# Reading a nanobody interface through its substitutions

The target is a DUF424 domain-containing protein from unclassified Candidatus Bathyarchaeota.

Target sequence: MSEVYLRTSKHGRDTLVAVCDAELLGQTLKGGRVPFKVSEEFYKGIPGNIEEAIEAMHHATICNLVGKRIVEAAIDKKLVHSKAVIYFGDTPHAQIVKL

Starting nanobody, numbered sequentially along the chain: EVQLVESGGGLVQPGRSLTLSCAASGFTFALSLLGWYRQAPGKQRELVAAIFFRAANPADSVKGRFTISRDNAKNSIYLQMNSLRPEDTALYYCAKLPAGTADPGDDDFYLYWGQGTQVTVSS

Predicted structure:
């Protein structure tokens, strides 16, 4: 069983890493100011584990994360500040840029 | 339908300040990763500051002088530029960076930006 889906893509000079907790893929998250679709088009990359996702984030310039598992791990590794976290009920979402 | 309209550029003397504004529409502003790019003559376009939610992140080259901020009620972001130098002379673009947002119909993989506002720092 994979923990996450991990997608890496290039956008000019930027490397985007998109990660969602595996069980969230395709769901519409509610409980925030607006609903949030965990889009397969955006998030469905390769299945993986948290350690693989964290490694990919170290090499990315833009990270986009959704899910308690990946966001808590990223905070623990000091890759994400709490100021960058928005919640949909209990489900966190974060986006960061490494300049 | 994504629209980004920059304003506030102009000619200023070195050491002075300028505030750029960007009015945004056509997407879910509050959930978007937004930023300011600049392109000086003969150089590549570069990201100078980005903001998501409450997290502002200026590039090292402008850290301490430029501050990015946002006003969700006005669907606007701002770039406060202090202690301007001739090397800050550039066309400044407001941008929506690639992000997985809640917006149906938008292509979350594309970088969108406006037409830019010129900043010229000269004696």
């Amino acid at each position: 069983m994979s923990e996450v889906y991990l997608r890496t893509s290039k956008h000019g000079r930027d490397t985007l890493v998109a990660v969602c907790d595996a069980e969230l893929l395709g769901q519409t998250l509610k409980g925030g100011r607006v609903p949030f679709k965990v889009s397969e088009e955006f998030y469905k990359g390769i299945p993986g584990n948290i350690e693989e996702a964290i490694e990919a984030m170290h090499h990315a310039t833009i990270c986009n994360l959704v899910g308690k598992r990946i966001v808590e791990a990223a905070i623990d590794k000091k890759l994400v500040h709490s100021k960058a976290v928005i919640y949909f009920g209990d489900t966190p979402h974060a986006q960061i840029v490494k300049l | 339908e994504v629209q980004l309209v920059e304003s506030g550029g102009g000619l200023v003397q070195p050491g002075r300040s300028l505030t750029l504004s960007c009015a945004a529409s056509g997407f879910t502003f509050a959930l978007s990763l937004l930023g300011w790019y600049r392109q000086a003559p003969g150089k590549q376009r570069e990201l100078v500051a980005a903001i998501f939610f409450r997290a502002a992140n200026p590039a090292d080259s402008v850290k301490g002088r430029f501050t990015i901020s946002r006003d969700n009620a006005k669907n606007s972001i701002y770039l406060q530029m202090n202690s301007l130098r001739p090397e800050d002379t550039a066309l400044y673009y407001c941008a929506k960076l690639p992000a997985g947002t809640a917006d149906p119909g938008d292509d979350d993989f594309y970088l969108y930006w406006g037409q830019g506002t010129q900043v010229t720092v000269s004696s």

Structures and outcomes alike are computed, so each verdict comes from a prediction and not from a laboratory assay.

## Aromatic contacts in CDR2 and CDR3

What happens with F53M, which swaps the CDR2 ring resting on the target's Val85 and Ile86 for a flexible chain? The result is a predicted loss, and the start remains the working design. The variant cannot be placed reliably on the target, so there are no new contacts to explain why.

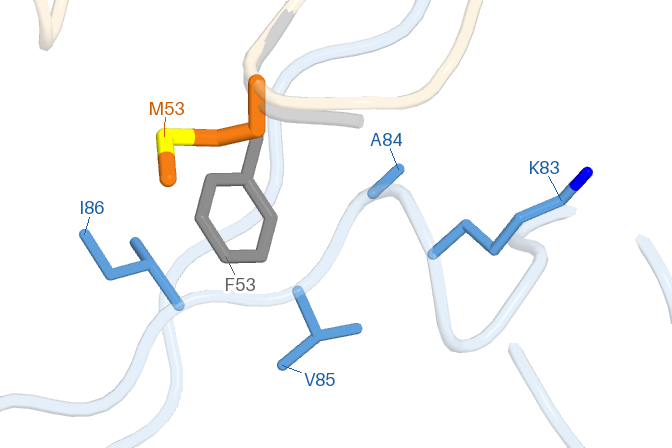
F53M, with the old side chain in gray, the new one in orange, and target residues Lys83 to Ile86 in blue. Each close-up shows one of several predicted models, with close polar atoms joined by dashes; the text follows the consensus of the predictions, so the two can differ.

How does F109I fare in CDR3, where Phe109 lies against the target's Arg7, His11, Glu41 and Phe42 and makes a backbone hydrogen bond to His11? It is a far poorer predicted binder, with no dependable pose. A short, branched side chain probably cannot span this patch as a flat ring does.

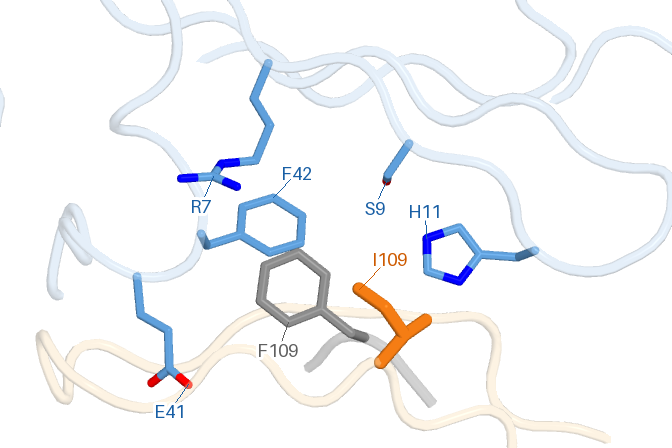
F109I, laid onto the earlier pose near target Arg7, His11, Glu41 and Phe42.

What if F52H and G100W come together, when Phe52 contacts the target's Ala84, Ile86, Ala94 and Gln95, and Gly100 grazes its Phe36, Phe42, Tyr43 and Asn64? A large predicted loss follows, and the binding position becomes uncertain. Histidine may be too polar or tryptophan too bulky, but this round cannot separate them.

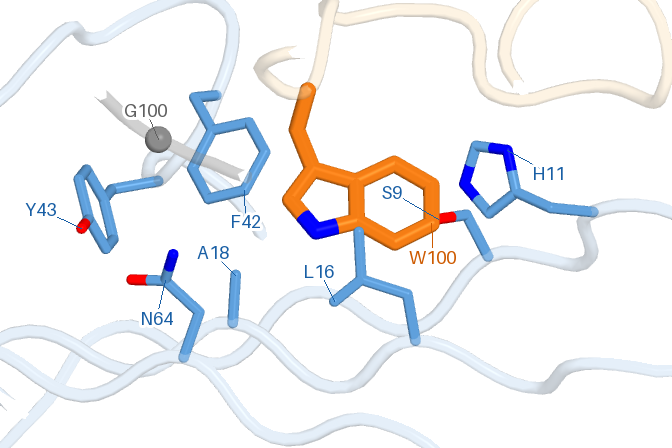
G100W, laid onto the earlier pose near target Phe42, Tyr43 and Asn64.

## The loops around the target's Gln95 and Lys83

Does one added hydroxyl matter in A99S, where the binder's Ala99 only brushes the target's Phe42, Asn64 and Gln95? It brings a large predicted gain and enters the working design. Ser99 makes backbone hydrogen bonds to Asn64 and Gln95, which suggests that serine helps settle the loop against these polar residues.

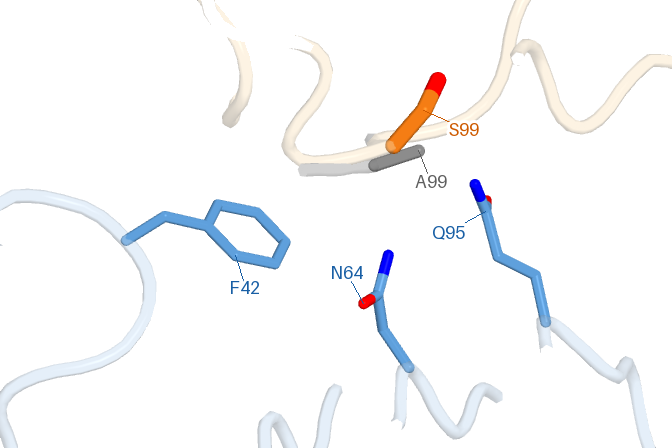
A99S beside target Phe42, Asn64 and Gln95.

What does L31Y do in CDR1, where Leu31 sits against the target's Val34 and Phe88 and bonds through its backbone to Gln95? Predicted binding falls steeply. Tyr31 keeps those contacts and adds hydrogen bonds to the target backbone at Arg33 and Val34, while the binder's Tyr37 bonds to target Asp14. However, the binder's Ala55 and Ser99 lose their backbone bonds to target Lys83 and Gln95, respectively. The larger ring may shift the whole binder.

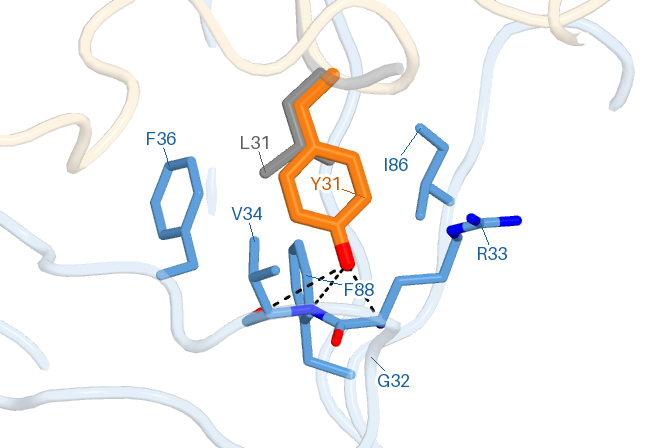
L31Y beside target Arg33, Val34 and Phe88.

How does the loop take P98Q, given that Pro98 makes only light contact with the target's Leu16 and Gln95? The variant is a much poorer predicted binder and has no trustworthy pose. Proline restricts the backbone, so its value may lie in shaping CDR3.

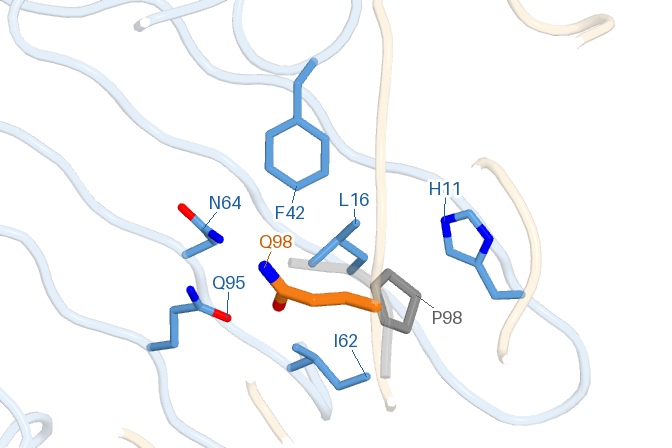
P98Q, laid onto the earlier pose near target Leu16, Ile62 and Gln95.

What comes of exchanging one positive charge for another in R54K, where Arg54 leans on the target's Lys83 and pairs with it backbone to backbone? The predicted loss is large, and no reliable complex emerges. Lysine could make the same backbone bond, so the contacts do not explain the preference for arginine.

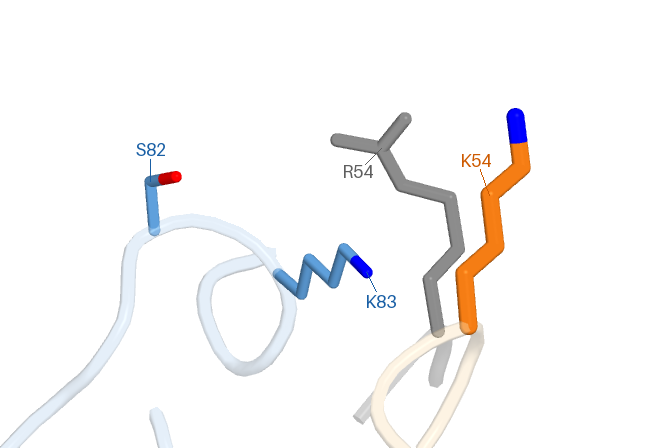
R54K beside target Ser82 and Lys83.

## CDR1 and CDR3 near the target's phenylalanines

What if L31H and P98H are combined, replacing the leucine on target Val34 and Phe88 and the proline near target Leu16 and Gln95? Together they give a predicted loss. His31 meets the target's Ile86 and Phe88, His98 meets its Phe42, and the binder's Tyr37 bonds to target Asp14. Ser99 gives up both backbone hydrogen bonds, a plausible cost that cannot be assigned to either substitution.

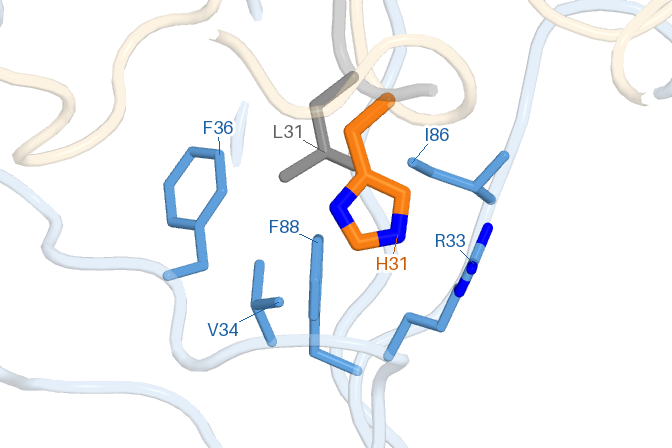
L31H beside target Val34, Ile86 and Phe88.

How does L31Q compare, putting an amide where leucine touches the target's Val34 and Phe88? It is a poorer predicted binder. Gln31 keeps the backbone bond to target Gln95 but trades Val34 for Ile86. The binder's Tyr37 and Gln44 reach target Asp14 and Arg13, while its Ala55 loses the bond to Lys83 and its Phe109 stops packing against His11. Glutamine is probably too polar for the greasy patch that leucine covers.

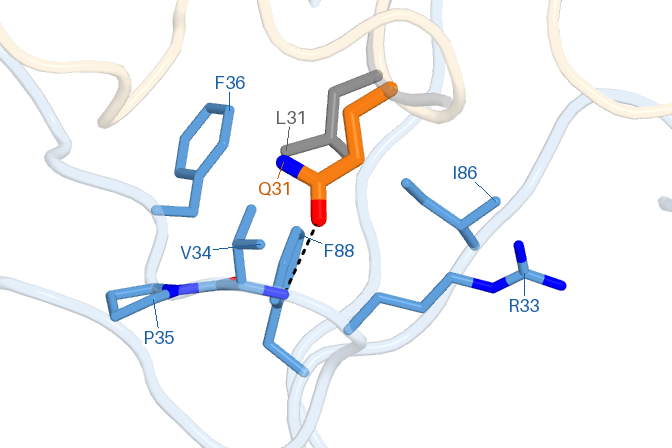
L31Q beside target Val34, Ile86 and Phe88.

What does a side chain change in G100M, where Gly100 skims the target's Phe36, Lys37, Phe42, Tyr43 and Asn64? This round ends in a predicted loss. Met100 settles against target Phe36, Ser39, Phe42 and Tyr43 and makes a backbone bond to Gln95, and the binder's Leu97 and Pro98 gain packing too. Yet Ser99 loses both backbone bonds, which may matter more than the added contact.

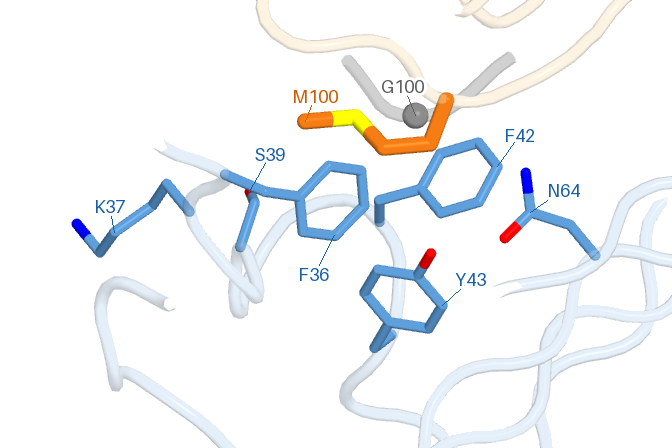
G100M beside target Phe36, Ser39, Phe42 and Tyr43.

What does P98H do alone, at the proline that lightly touches target Leu16 and Gln95? It causes a large predicted loss and leaves the pose unresolved. This fits a role for proline in loop shape, though it is unclear why the loss is milder alongside L31H.

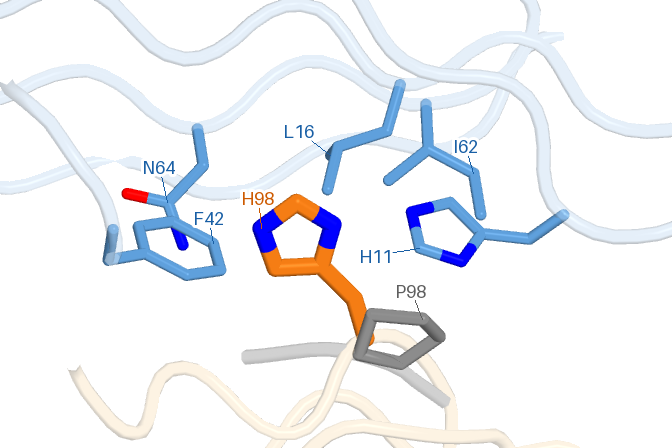
P98H, laid onto the earlier pose near target Leu16, Phe42 and Ile62.

## Nonpolar contacts across the loops

How does L31F fare, staying hydrophobic where Leu31 meets the target's Val34 and Phe88? The variant is a far poorer predicted binder, without a convincing placement. Taken with tyrosine, this suggests that the site is sensitive to shape and accommodates leucine more easily than a large ring.

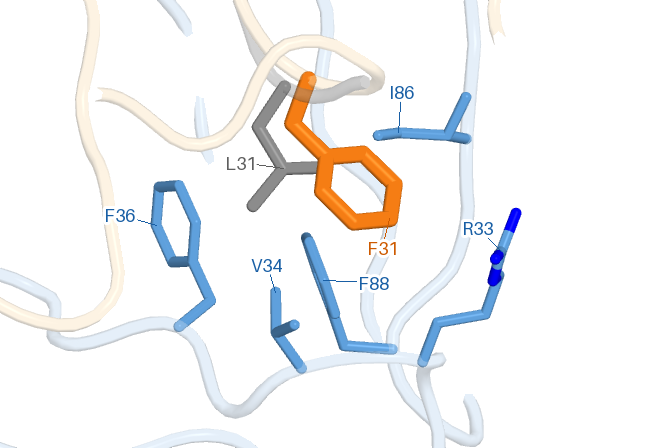
L31F beside target Val34, Phe36 and Phe88.

And the opposite exchange, F52L, at the ring lying on target Ala84, Ile86, Ala94 and Gln95? Predicted binding drops sharply, and no firm pose is found. Leucine is also nonpolar, so the breadth of the ring is probably what this surface favors.

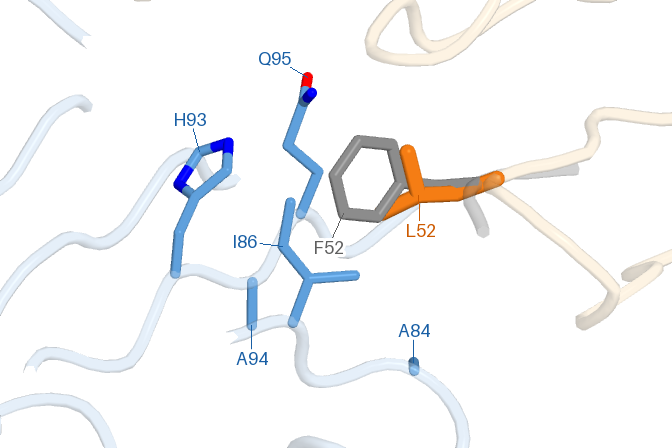
F52L beside target Ala84, Ile86, Ala94 and Gln95.

What about P98L, which offers a larger nonpolar side chain where proline just reaches target Leu16 and Gln95? A large predicted loss results, with no reliable arrangement to inspect. Glutamine, histidine and leucine differ in chemistry but all lack proline's backbone constraint, the likeliest common cause.

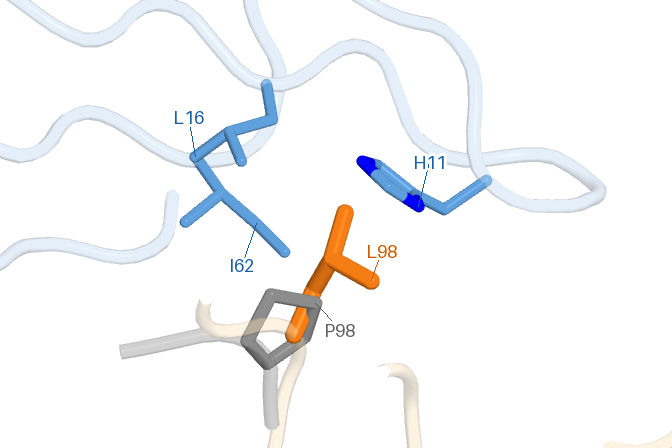
P98L, laid onto the earlier pose near target His11, Leu16 and Ile62.

## CDR3 beside the target's Phe42

Does D108G make a difference, when Asp108 has no lasting contact with the target? It yields a predicted gain and joins Ser99 in the working design. Gly108 only grazes target Phe42, too little to explain the result. Removing a charge or freeing the backbone next to the binder's Phe109 may help.

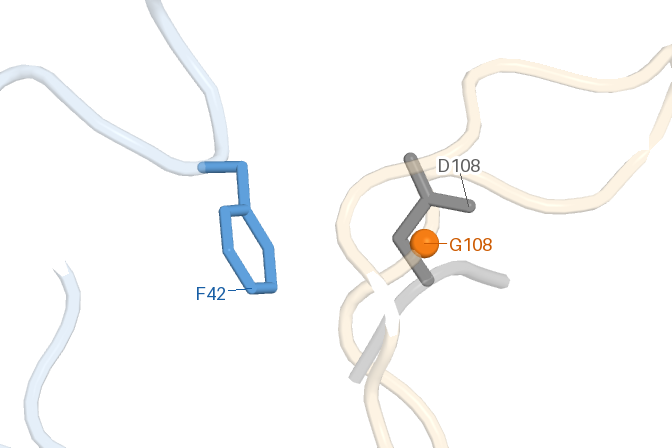
D108G beside target Phe42.

What happens when S99A restores alanine, replacing the serine whose backbone bonds to target Asn64 and Gln95? The predicted loss is large, so serine stays. Ala99 retains the Asn64 bond but not the one to Gln95, and the binder's Phe109 loses contact with target Leu16. Serine is thus favored in both backgrounds, perhaps because it steadies the wider loop.

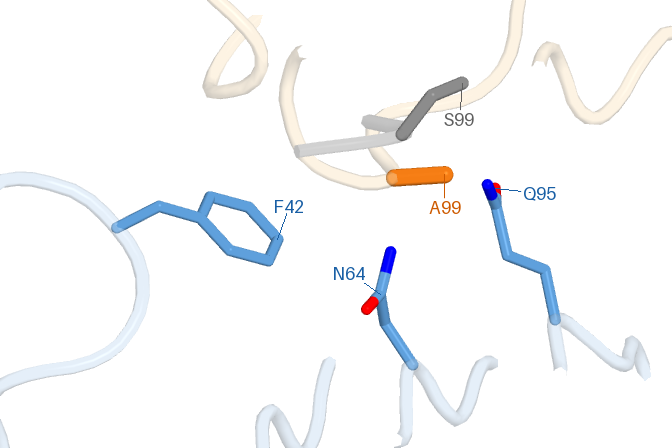
S99A beside target Phe42, Asn64 and Gln95.

## CDR2 along the target's Ala84 to Ile86

How do L31D and F53A fare together, when Leu31 touches target Val34, Phe36 and Phe88, and Phe53 covers target Val85 and Ile86? The pair makes a poorer predicted binder. Asp31 keeps the backbone bond to target Gln95 but lies against Ile86, and Ala53 meets target Ala84. The binder's Ala30 reaches target Arg33, while its Phe109 loses packing with His11 and Leu16. A charge on a nonpolar patch is a plausible cause, though L31D is not tested alone.

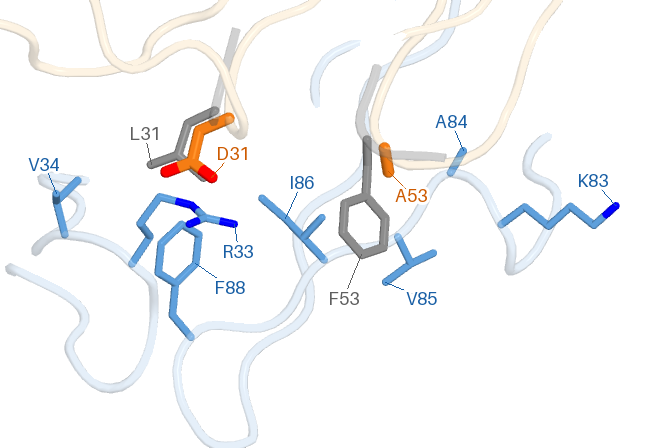
L31D and F53A beside target Val34, Ala84, Ile86 and Phe88.

What if F53A, removing the ring from target Val85 and Ile86, comes with P58S, at a proline that brushes target Leu99? This is a better predicted binder, and both substitutions are carried forward. Ala53 rests on target Ala84, and Ser58 still only skims Leu99. The binder's Leu97 and Pro98 gain packing against target Val97 and Ile62, respectively. Its Ala50 leaves Val97, and its Asn57 loses both the bond to Val97 and the contact with Leu99. The binder may be reseating slightly, but neither substitution can take sole credit.

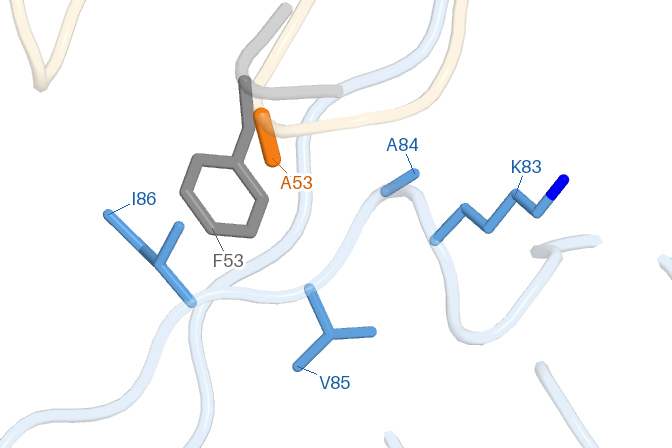
F53A beside target Lys83, Ala84, Val85 and Ile86.

## The interface as a whole

The best design of the series carries F53A, P58S, A99S and D108G. It is a far better predicted binder than the start, and its interface is modelled with confidence.

Its sequence: EVQLVESGGGLVQPGRSLTLSCAASGFTFALSLLGWYRQAPGKQRELVAAIFARAANSADSVKGRFTISRDNAKNSIYLQMNSLRPEDTALYYCAKLPSGTADPGDDGFYLYWGQGTQVTVSS

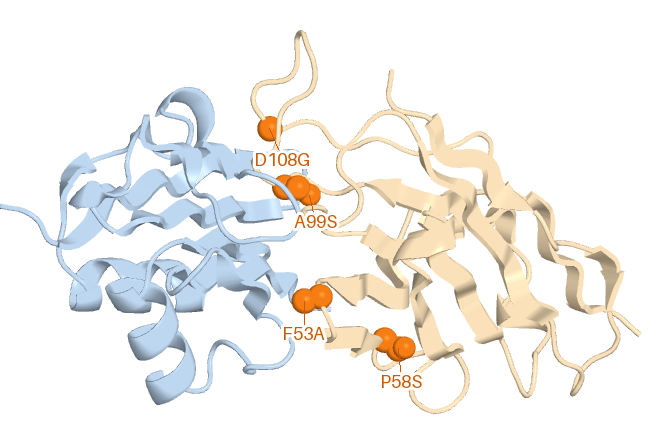
The whole final complex, with the target in pale blue, the binder in pale orange, and side chains that differ from the start as orange spheres.

In CDR1, the predictions favor Leu31, whose medium-sized aliphatic side chain covers the target's Val34 and Phe88 while its backbone bonds to Gln95. In CDR2, they favor the broad ring of Phe52 over target Ala84, Ile86, Ala94 and Gln95, and they favor Arg54, which joins Ala55 in backbone pairing with target Lys83. Position 53 can be small, at least alongside Ser58.

In CDR3, the preference is for a rigid Pro98 against target Leu16 and Ile62, glycine at 100 and 108, and an aromatic Phe109 against target Arg7, His11, Leu16 and Phe42. A small, polar Ser99 is also favored. In the best design it keeps only its backbone bond to target Asn64, so the Gln95 bond is probably not the whole explanation.

The binder's Leu33, Leu47 and Leu97 gather around target Val97, and its Gln44 and Arg45 hydrogen-bond to target Arg13, although no round tests these positions.

The predictions argue against aromatic or polar residues at binder position 31, smaller aliphatic residues at 52 and 109, lysine at 54, bulk at 100, and replacing Pro98. They also discourage adding side-chain contacts at the expense of the loops' existing backbone hydrogen bonds.